The surface this antibody Fv covers is built around a loop carrying an aspartate, with the end of a helix on one side and short stretches of strand and neighbouring loops on the other. It belongs to an EthD domain-containing protein from Chloroflexota.

Target sequence: MIKLVALFTHPPDREAFERHYTGTHMPLVRKMPDLKRVEVARVTGAPRGESPYYLVCEMYWENAEAMNASLASAEGRAVGRDARDFASDLLTMHIAEVENAGSAA

Starting Fv: VH: EVQLVQSGAEVKKPGESLNISCKASGYSFNFGIYAWVRQLPGKGLEWMGIINTWLDGGRYSPSFQGQVTISADKSISTAYLQWRSLKASDSAVYYCARIDPLLQGFDLWGRGTLVTVSS VL: QSVLTQPPSVSGAPGQRVTISCAGSSSNIGKGYEVYWYQQLPGTAPKLLIYGNNKRPSGVPDRFSGSKSGTSASLAITGLQAEDEADYYCQSFVTGSGYYGVFGTGTKVTVL

Structure prediction before any mutation:
């Protein structure tokens, strides 16, 4: 199983970010083909000091081929355009292989 | 070492096209956020726009929307600022800079590219 | 057009305190957007001096301090030194169709 990890740093306008993320962005994300799981977590702190991150979204697919096809789909491209428009300055994304997938299910 | 290396100074005529570059060195360019900043002769800094290398296309200040194109080529770790048709008023120094995700400010700057458009 | 206004110049003798204002509005600093400060020495690229309103990157002396209140921000330089003679820019964000970055008008600090 593979995941795409989207890390958002603290938005300049938190209230506008939350309205858009919940009202527009996440509905688009849920339409992406072949998603196995989506986890959204808001960062509450760090062991020392403040975290530079505000929100973490983790998106899971069966494998890299399924993820790449999903991202290249009309739905995946719509998510990308929306992310560009509201969060270009906040977002880093990382692809990771999941080593313990399915053992808890 | 970690740096942004900008292309050299340019002397151009009005109406010519131009593409100036900013190459990341000593760290991974991918998943980065890069900005272009203009400084007119004897004037202050102007925020032009940014590109997130994971996303398609730039996000621009309204003053620069449609005036320039910001792009990136991840295969050679390079961001670009492009004009289709230069004007004399485009004569300036152009800086590229990186947004550090921890600091959220422009923490790494290129040395600037001097663009001279003579009329 | 800049929406963050700074005094064109300030001056001080060595060892003195100078402050640089960054006057914004409800559409930028007053919306809660963070303020950043940059130092530009003559003939060089800008350098990040303050981020997150009042935080210093590693290597920036503690005689530089930032603050934000209401629609405005301020940079203070205590123990003014000759090498502090530079241009200083605040930077924040402004709301519009989305939001975008904006620099202040810039302030030249002269050390007497």
């Amino acid at each position: 199983m593979i995941k795409l990890v989207a890390l958002f740093t603290h938005p300049p306008d938190r209230e506008a970010f939350e309205r858009h993320y919940t009202g527009t962005h996440m509905p688009l994300v849920r339409k992406m083909p072949d998603l196995k799981r989506v986890e959204v977590a808001r960062v509450t702190g760090a062991p020392r000091g403040e975290s530079p991150y505000y929100l973490v979204c983790e998106m899971y697919w069966e494998n890299a081929e399924a993820m790449n096809a999903s991202l290249a789909s009309a739905e995946g491209r719509a998510v990308g355009r929306d992310a560009r428009d509201f969060a270009s300055d906040l977002l880093t994304m990382h692809i990771a292989e999941v080593e313990n997938a399915g053992s808890a299910a | 070492e970690v740096q942004l290396v900008q292309s050299g100074a340019e002397v151009k005529k009005p109406g010519e096209s131009l593409n100036i570059s900013c190459k990341a060195s000593g760290y991974s360019f991918n998943f980065g956020i890069y900005a272009w900043v203009r400084q007119l002769p004897g004037k202050g800094l102007e925020w032009m726009g940014i590109i997130n290398t994971w996303l398609d296309g730039g996000r621009y200040s309204p003053s620069f929307q449609g005036q320039v194109t910001i792009s990136a080529d991840k295969s050679i770790s390079t961001a670009y600022l492009q004009w289709r048709s230069l004007k004399a008023s485009d004569s300036a120094v152009y800086y590229c800079a990186r947004i550090d995700p921890l600091l959220q400010g422009f923490d790494l700057w290129g040395r600037g590219t001097l663009v001279t458009v003579s009329s | 057009q800049s929406v963050l206004t700074q005094p064109p110049s300030v001056s001080g003798a060595p060892g003195q305190r100078v402050t640089i204002s960054c006057a914004g509005s409800s559409s930028n600093i007053g919306k809660g957007y963070e303020v950043y400060w940059y130092q530009q020495l003559p003939g060089t690229a800008p350098k990040l001096l303050i981020y997150g309103n009042n935080k210093r990157p590693s290597g920036v002396p503690d005689r530089f301090s930032g603050s934000k209140s209401g629609t405005s921000a301020s940079l203070a330089i205590t123990g003014l030194q000759a090498e502090d003679e530079a241009d200083y820019y605040c930077q924040s964000f402004v709301t519009g169709s989305g939001y975008y970055g904006v620099f202040g008008t810039g302030t030249k600090v002269t050390v007497l």

Structures and effects alike are computed rather than measured, each effect reflecting how a prediction model rates the interface. Numbering runs sequentially along each chain, not by an antibody scheme. Binder residues are labelled heavy or light, and unlabelled residues are the target's.

At the start, CDR-H2 lies along the helix end, the S88–D89 loop and the following strand. CDR-H3 reaches T9, H10 and P52, while the light chain covers P12 and D13 and also meets D89. Each mutant is built on and compared with the baseline, meaning the best design so far.

Heavy W54F/Q104P is predicted to weaken binding sharply. In the baseline, heavy W54 in CDR-H2 rests against M93, and heavy Q104 in CDR-H3 hydrogen-bonds to T9 and the H10 backbone. Phenylalanine offers less surface than tryptophan, and proline cannot replace glutamine's hydrogen bonds. The mutant cannot be placed reliably on the target, though, so there are no new contacts to read, and neither edit can be singled out.

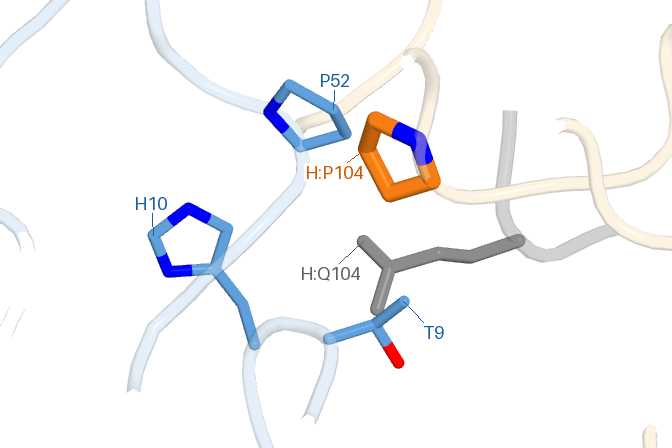
Heavy Q104P near T9, H10 and P52, with the old side chain gray, the new one orange and the target residues blue. In every panel, a dashed line is a polar contact in that particular model; the description keeps to bonds found in a majority of the models.

On its own, heavy R59N in CDR-H2 is predicted to weaken binding greatly. The arginine lies against S88 and forms a salt bridge with D89. Asparagine is shorter and neutral, and the mutant yields no trustworthy complex. A reasonable inference is that this acidic stretch of the target suits a long, positively charged side chain.

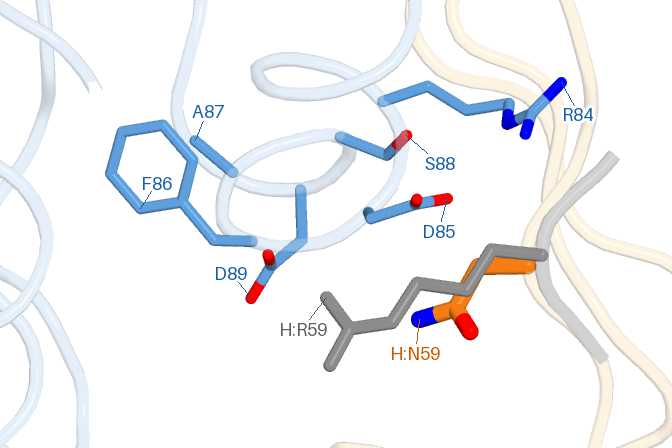
Heavy R59N, laid onto the earlier design's pose, beside the target stretch from R84 to D89.

Combining heavy Q104P with light Y99R is also predicted to weaken binding by a wide margin. Light Y99 in CDR-L3 spans P12 and D89, touching both and hydrogen-bonding to the aspartate. Arginine could in principle pair with that acid, but it lacks the aromatic face that suits a proline neighbour. With no dependable pose, and the glutamine's hydrogen bonds removed too, the cause stays open.

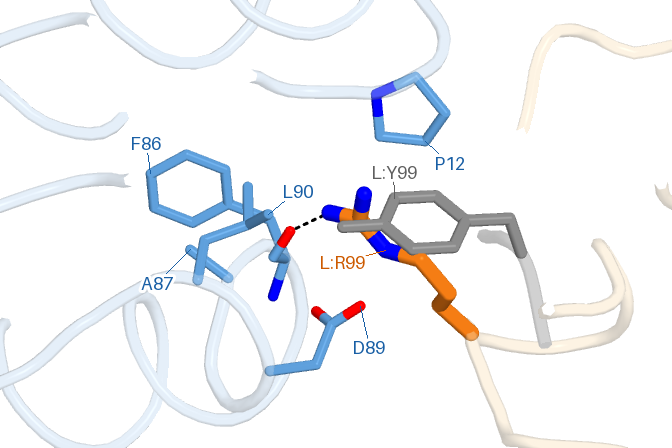
Light Y99R with P12, F86, A87, D89 and L90.

Heavy G32P, in CDR-H1, is predicted to strengthen binding and becomes the baseline. The glycine has no persistent contact, whereas the proline sits against T92. Nearby, heavy F31 gains T9, heavy I33 gains L90 and heavy W54 gains T92. In exchange, heavy L55 leaves A83, heavy R59 leaves S88, and heavy D56 loses its backbone hydrogen bond to R84. Proline may help both by adding nonpolar surface and by restricting a flexible loop to a useful shape.

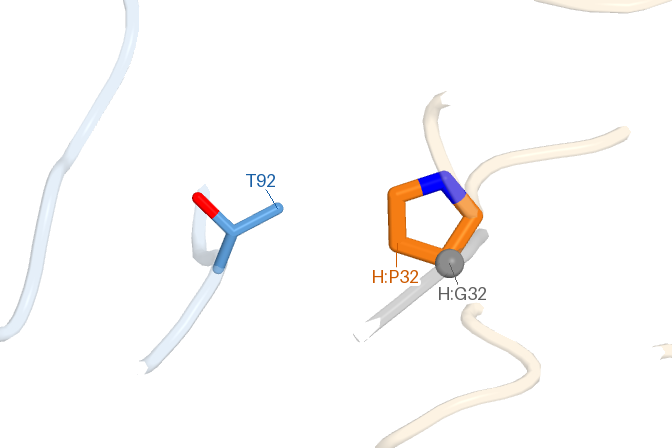
Heavy G32P next to T92.

With light G101R in CDR-L3, binding is predicted to strengthen again, and the edit is kept. Where glycine makes no lasting contact, arginine reaches D89 and forms a salt bridge, so charge complementarity is the likely benefit. The heavy chain shifts as well: heavy L55 and heavy D56 recover their helix contacts, and heavy R59 hydrogen-bonds to the D85 backbone. Some contacts lapse, including those of heavy P32 with T92 and heavy I33 with L90.

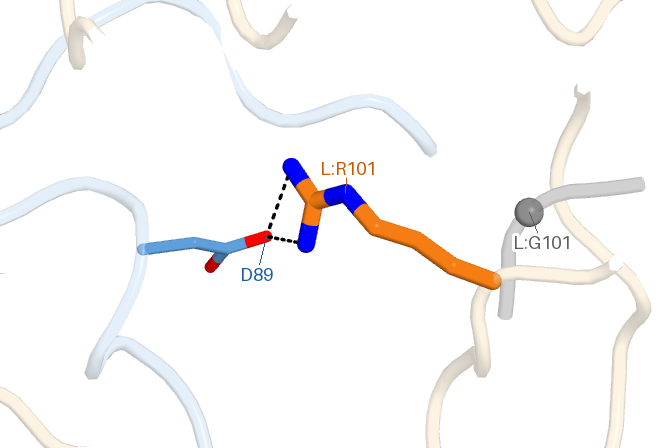
Light G101R next to D89.

The light Y33W/T95Y mutant is predicted to weaken binding and is set aside. Light Y33 in CDR-L1 lies over P12 and D13 and, in this baseline, hydrogen-bonds to D13. Tryptophan covers the same residues without that bond. Light T95 in CDR-L3 has no regular partner, and its replacement only grazes A16. Light R101 also packs less closely against D89. The extra aromatic bulk seems to buy too little to offset these losses, although either edit could be responsible.

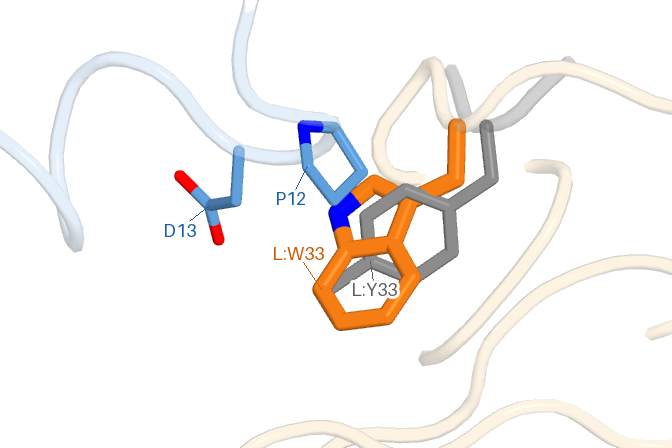
Light Y33W with P12 and D13.

Heavy P101Y together with light F93N is predicted to weaken binding severely. Heavy P101 in CDR-H3 makes a backbone hydrogen bond to T9, which the tyrosine trades for packing against T9 and Y53. In CDR-L3, light N93 still meets P12, but with a small polar group in place of an aromatic ring. Meanwhile D89 loses its hydrogen bond from light Y99 and its packing with light R101. One or both original residues may support the loop shapes that hold the aspartate.

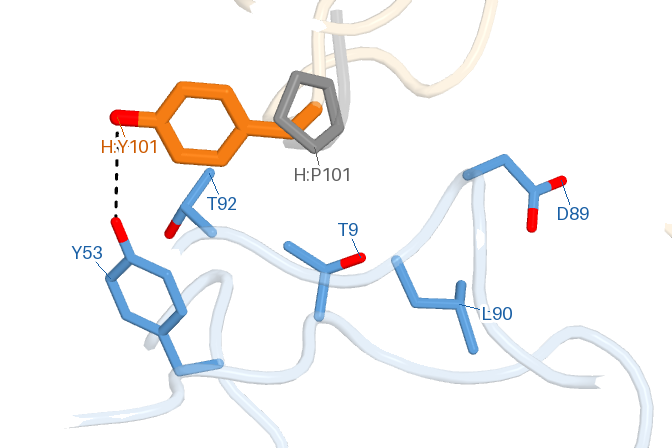
Heavy P101Y with T9, Y53, D89, L90 and T92.

For heavy W54F/I99L the prediction is stronger binding, so both edits enter the baseline. Phenylalanine keeps the tryptophan's contacts with T92 and M93, suggesting that this strand does not need the larger ring. In CDR-H3, heavy L99 reaches D89, which the differently branched isoleucine does not consistently do. The gain comes despite losing the light Y33 hydrogen bond to D13 and the light R101 salt bridge. The contacts therefore explain it only partly, and the credit belongs to the pair.

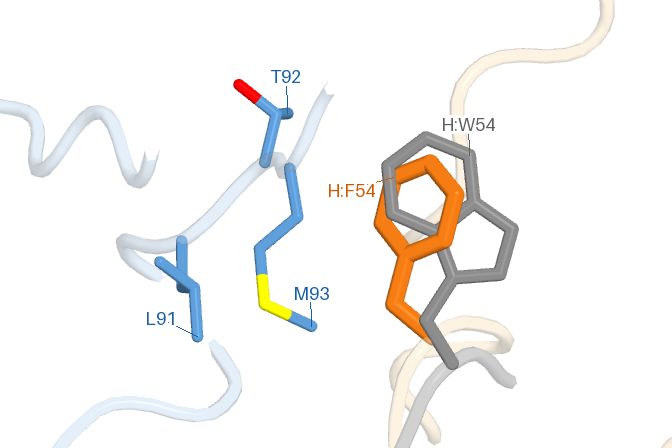
Heavy W54F beside L91, T92 and M93.

Heavy I33H/N52H is predicted to weaken binding substantially. Heavy I33 in CDR-H1 leans on D89, while heavy N52 in CDR-H2 hydrogen-bonds to the backbone of S88 and L91. The replacements look plausible: heavy H33 bonds to that same backbone, and heavy H52 retains the bond to L91. Their neighbours rearrange, however. Despite some new contacts, heavy I50 loses S88, heavy F54 loses T92 and heavy L55 loses L91. The rings may be too bulky to let the surrounding residues seat well.

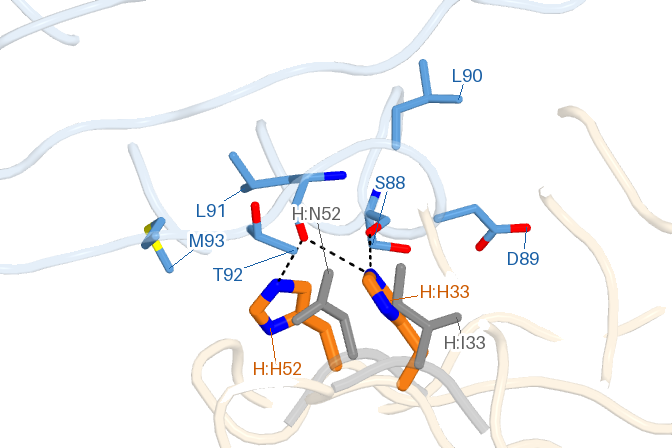
Heavy I33H/N52H along the target stretch from S88 to M93.

At the same positions, heavy I33F/N52L is likewise predicted to weaken binding drastically. No reliable pose emerges, so the explanation rests on chemistry. Leucine is close to asparagine in size, but its side chain cannot hydrogen-bond to the S88 and L91 backbone. Phenylalanine places a large nonpolar ring where isoleucine meets D89. Crowding, unsatisfied backbone groups or both could account for the result.

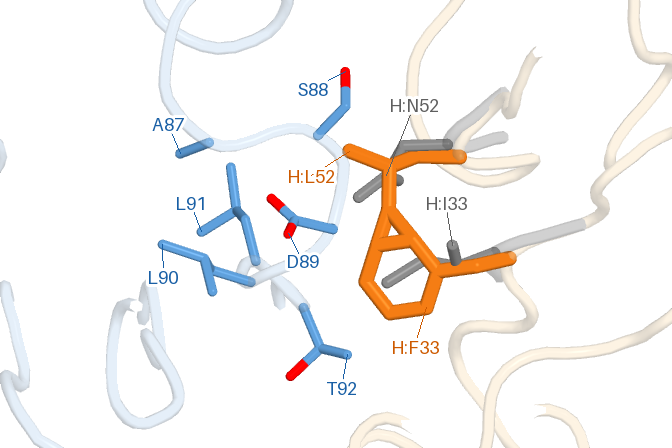
Heavy I33F/N52L, laid onto the earlier design's pose, with A87 through T92.

Binding is predicted to weaken steeply with heavy L55P/D56E. These CDR-H2 residues hold the helix end: heavy L55 nestles among A83, R84 and L91, and the backbone of heavy D56 bonds to R84. The proline touches L91 and M93 but leaves the helix, and the glutamate merely brushes R84. Packing at S88 and T92 also thins. The light R101 salt bridge returns, but apparently cannot compensate for a poorly seated CDR-H2.

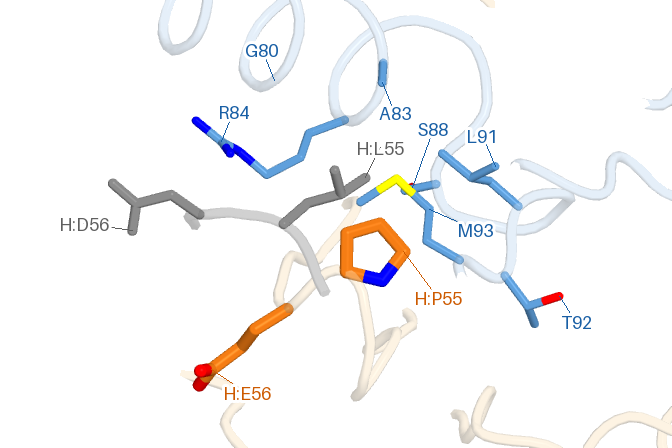
Heavy L55P/D56E with target residues including A83, R84, L91 and M93.

Heavy I33V/F54L is predicted to strengthen binding, and both edits carry forward. Each side chain shrinks while keeping its partners, with heavy V33 against D89 and heavy L54 against T92 and M93. Heavy F31 picks up T9, and light R101 regains both its packing and its salt bridge with D89. Trimming bulk may let the neighbouring residues settle closer, though the separate contributions are unknown.

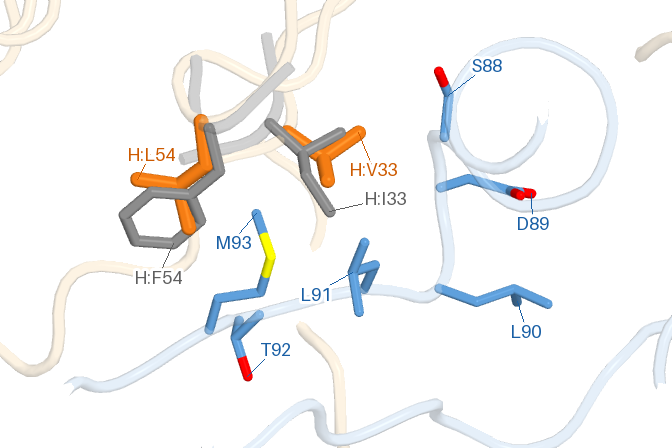
Heavy I33V/F54L along the target stretch from S88 to M93.

Tried alone, heavy Q104P is predicted to leave binding about the same, and the baseline keeps its glutamine. The proline gives up the hydrogen bond to the H10 backbone and finds no stable partner, while heavy F31 gains L90 and light Y33 bonds to D13 again. The H10 bond thus looks dispensable here. That does not settle proline's role in the earlier paired mutants, which use a different baseline where the glutamine also engages T9.

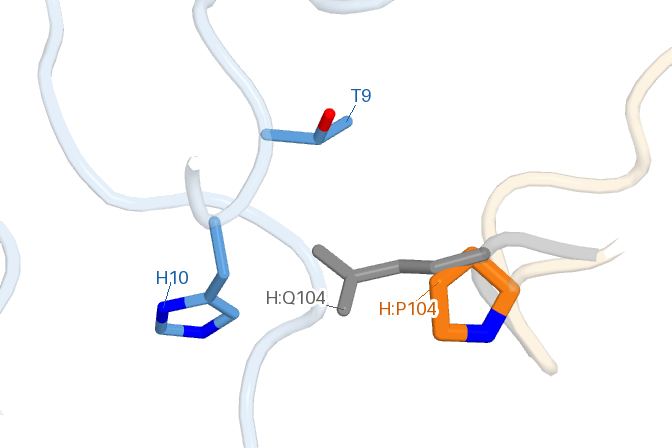
Heavy Q104P beside T9 and H10.

The heavy G58Y/L102V pair is predicted to weaken binding greatly. In CDR-H2, heavy G58 only skims R84, and the tyrosine does little more at S88. In CDR-H3, valine preserves the leucine's contact with P52. These local changes explain little. Further off, heavy I50 and heavy N52 lose packing with S88, and heavy L54 loses M93. Replacing glycine might distort CDR-H2, but the shorter valine cannot be excluded as a cause.

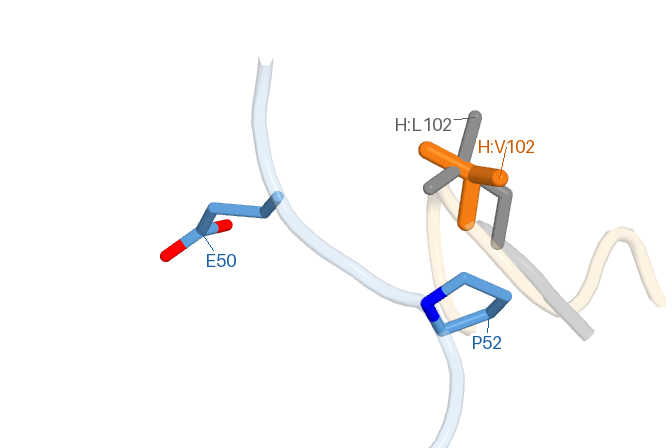
Heavy L102V with E50 and P52.

Pairing heavy D56E with light R101I is predicted to weaken binding sharply, leaving the baseline unchanged. The backbone hydrogen bond to R84 again disappears, with glutamate making only glancing contact. Isoleucine has no charge to offer D89 and no longer engages the target. Heavy R59 switches from the D85 backbone to a salt bridge with D89, while heavy L54 loses M93 and heavy L55 loses A83. A looser hold on the helix and the loss of the light-chain arginine are both plausible causes.

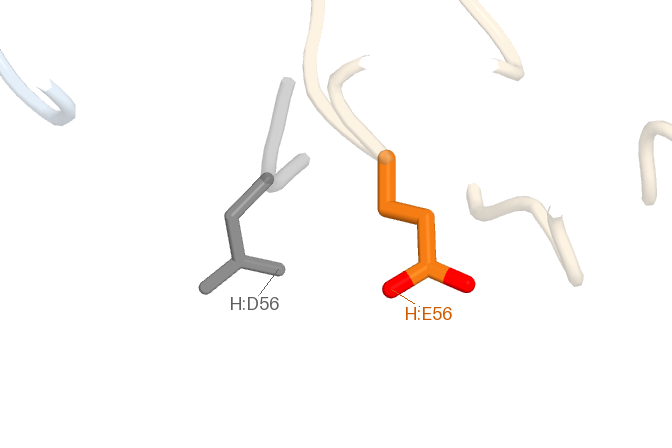
Heavy D56E, with the old binder laid onto the new pose and no target residue near enough to draw.

The best design overall is the baseline reached with heavy I33V/F54L. Relative to the start it carries heavy G32P/I33V/W54L/I99L and light G101R. Together these edits are predicted to strengthen binding greatly, and the interface is modelled with confidence.

Final Fv: VH: EVQLVQSGAEVKKPGESLNISCKASGYSFNFPVYAWVRQLPGKGLEWMGIINTLLDGGRYSPSFQGQVTISADKSISTAYLQWRSLKASDSAVYYCARLDPLLQGFDLWGRGTLVTVSS VL: QSVLTQPPSVSGAPGQRVTISCAGSSSNIGKGYEVYWYQQLPGTAPKLLIYGNNKRPSGVPDRFSGSKSGTSASLAITGLQAEDEADYYCQSFVTGSGYYRVFGTGTKVTVL

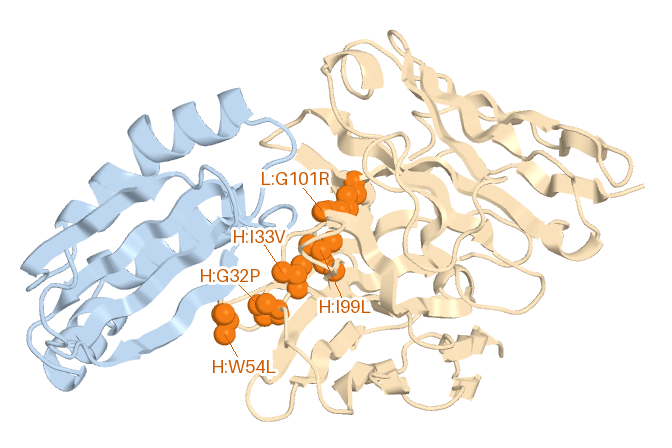
The whole final complex, with the target pale blue, the binder pale orange and side chains that differ from the start as orange spheres.

For this target, the predictions favor a binder that surrounds D89 from both chains. That means aliphatic side chains at heavy V33, heavy I50 and heavy L99, a hydrogen-bonding aromatic at light Y99 and a positive charge at light R101. Next to it, they favor a small amide at heavy N52 for the S88 and L91 backbone, and a long basic residue at heavy R59, which ends up beside D85.

Around that centre, the favored arrangement has proline at heavy position 32 and a moderate hydrophobe at heavy position 54 over the T92–M93 strand. Heavy L55 and the heavy D56 backbone hold the helix end, and the aromatics light Y33 and light F93 cover P12. Heavy Q104 appears replaceable by proline in the final setting.

The predictions argue against rings at heavy positions 33 and 52, against removing the polar side chain at heavy 52, and against edits that pull CDR-H2 off S88 or the helix. Most of these preferences come from paired edits, so the clearest single-position support is for heavy P32, heavy R59 and light R101.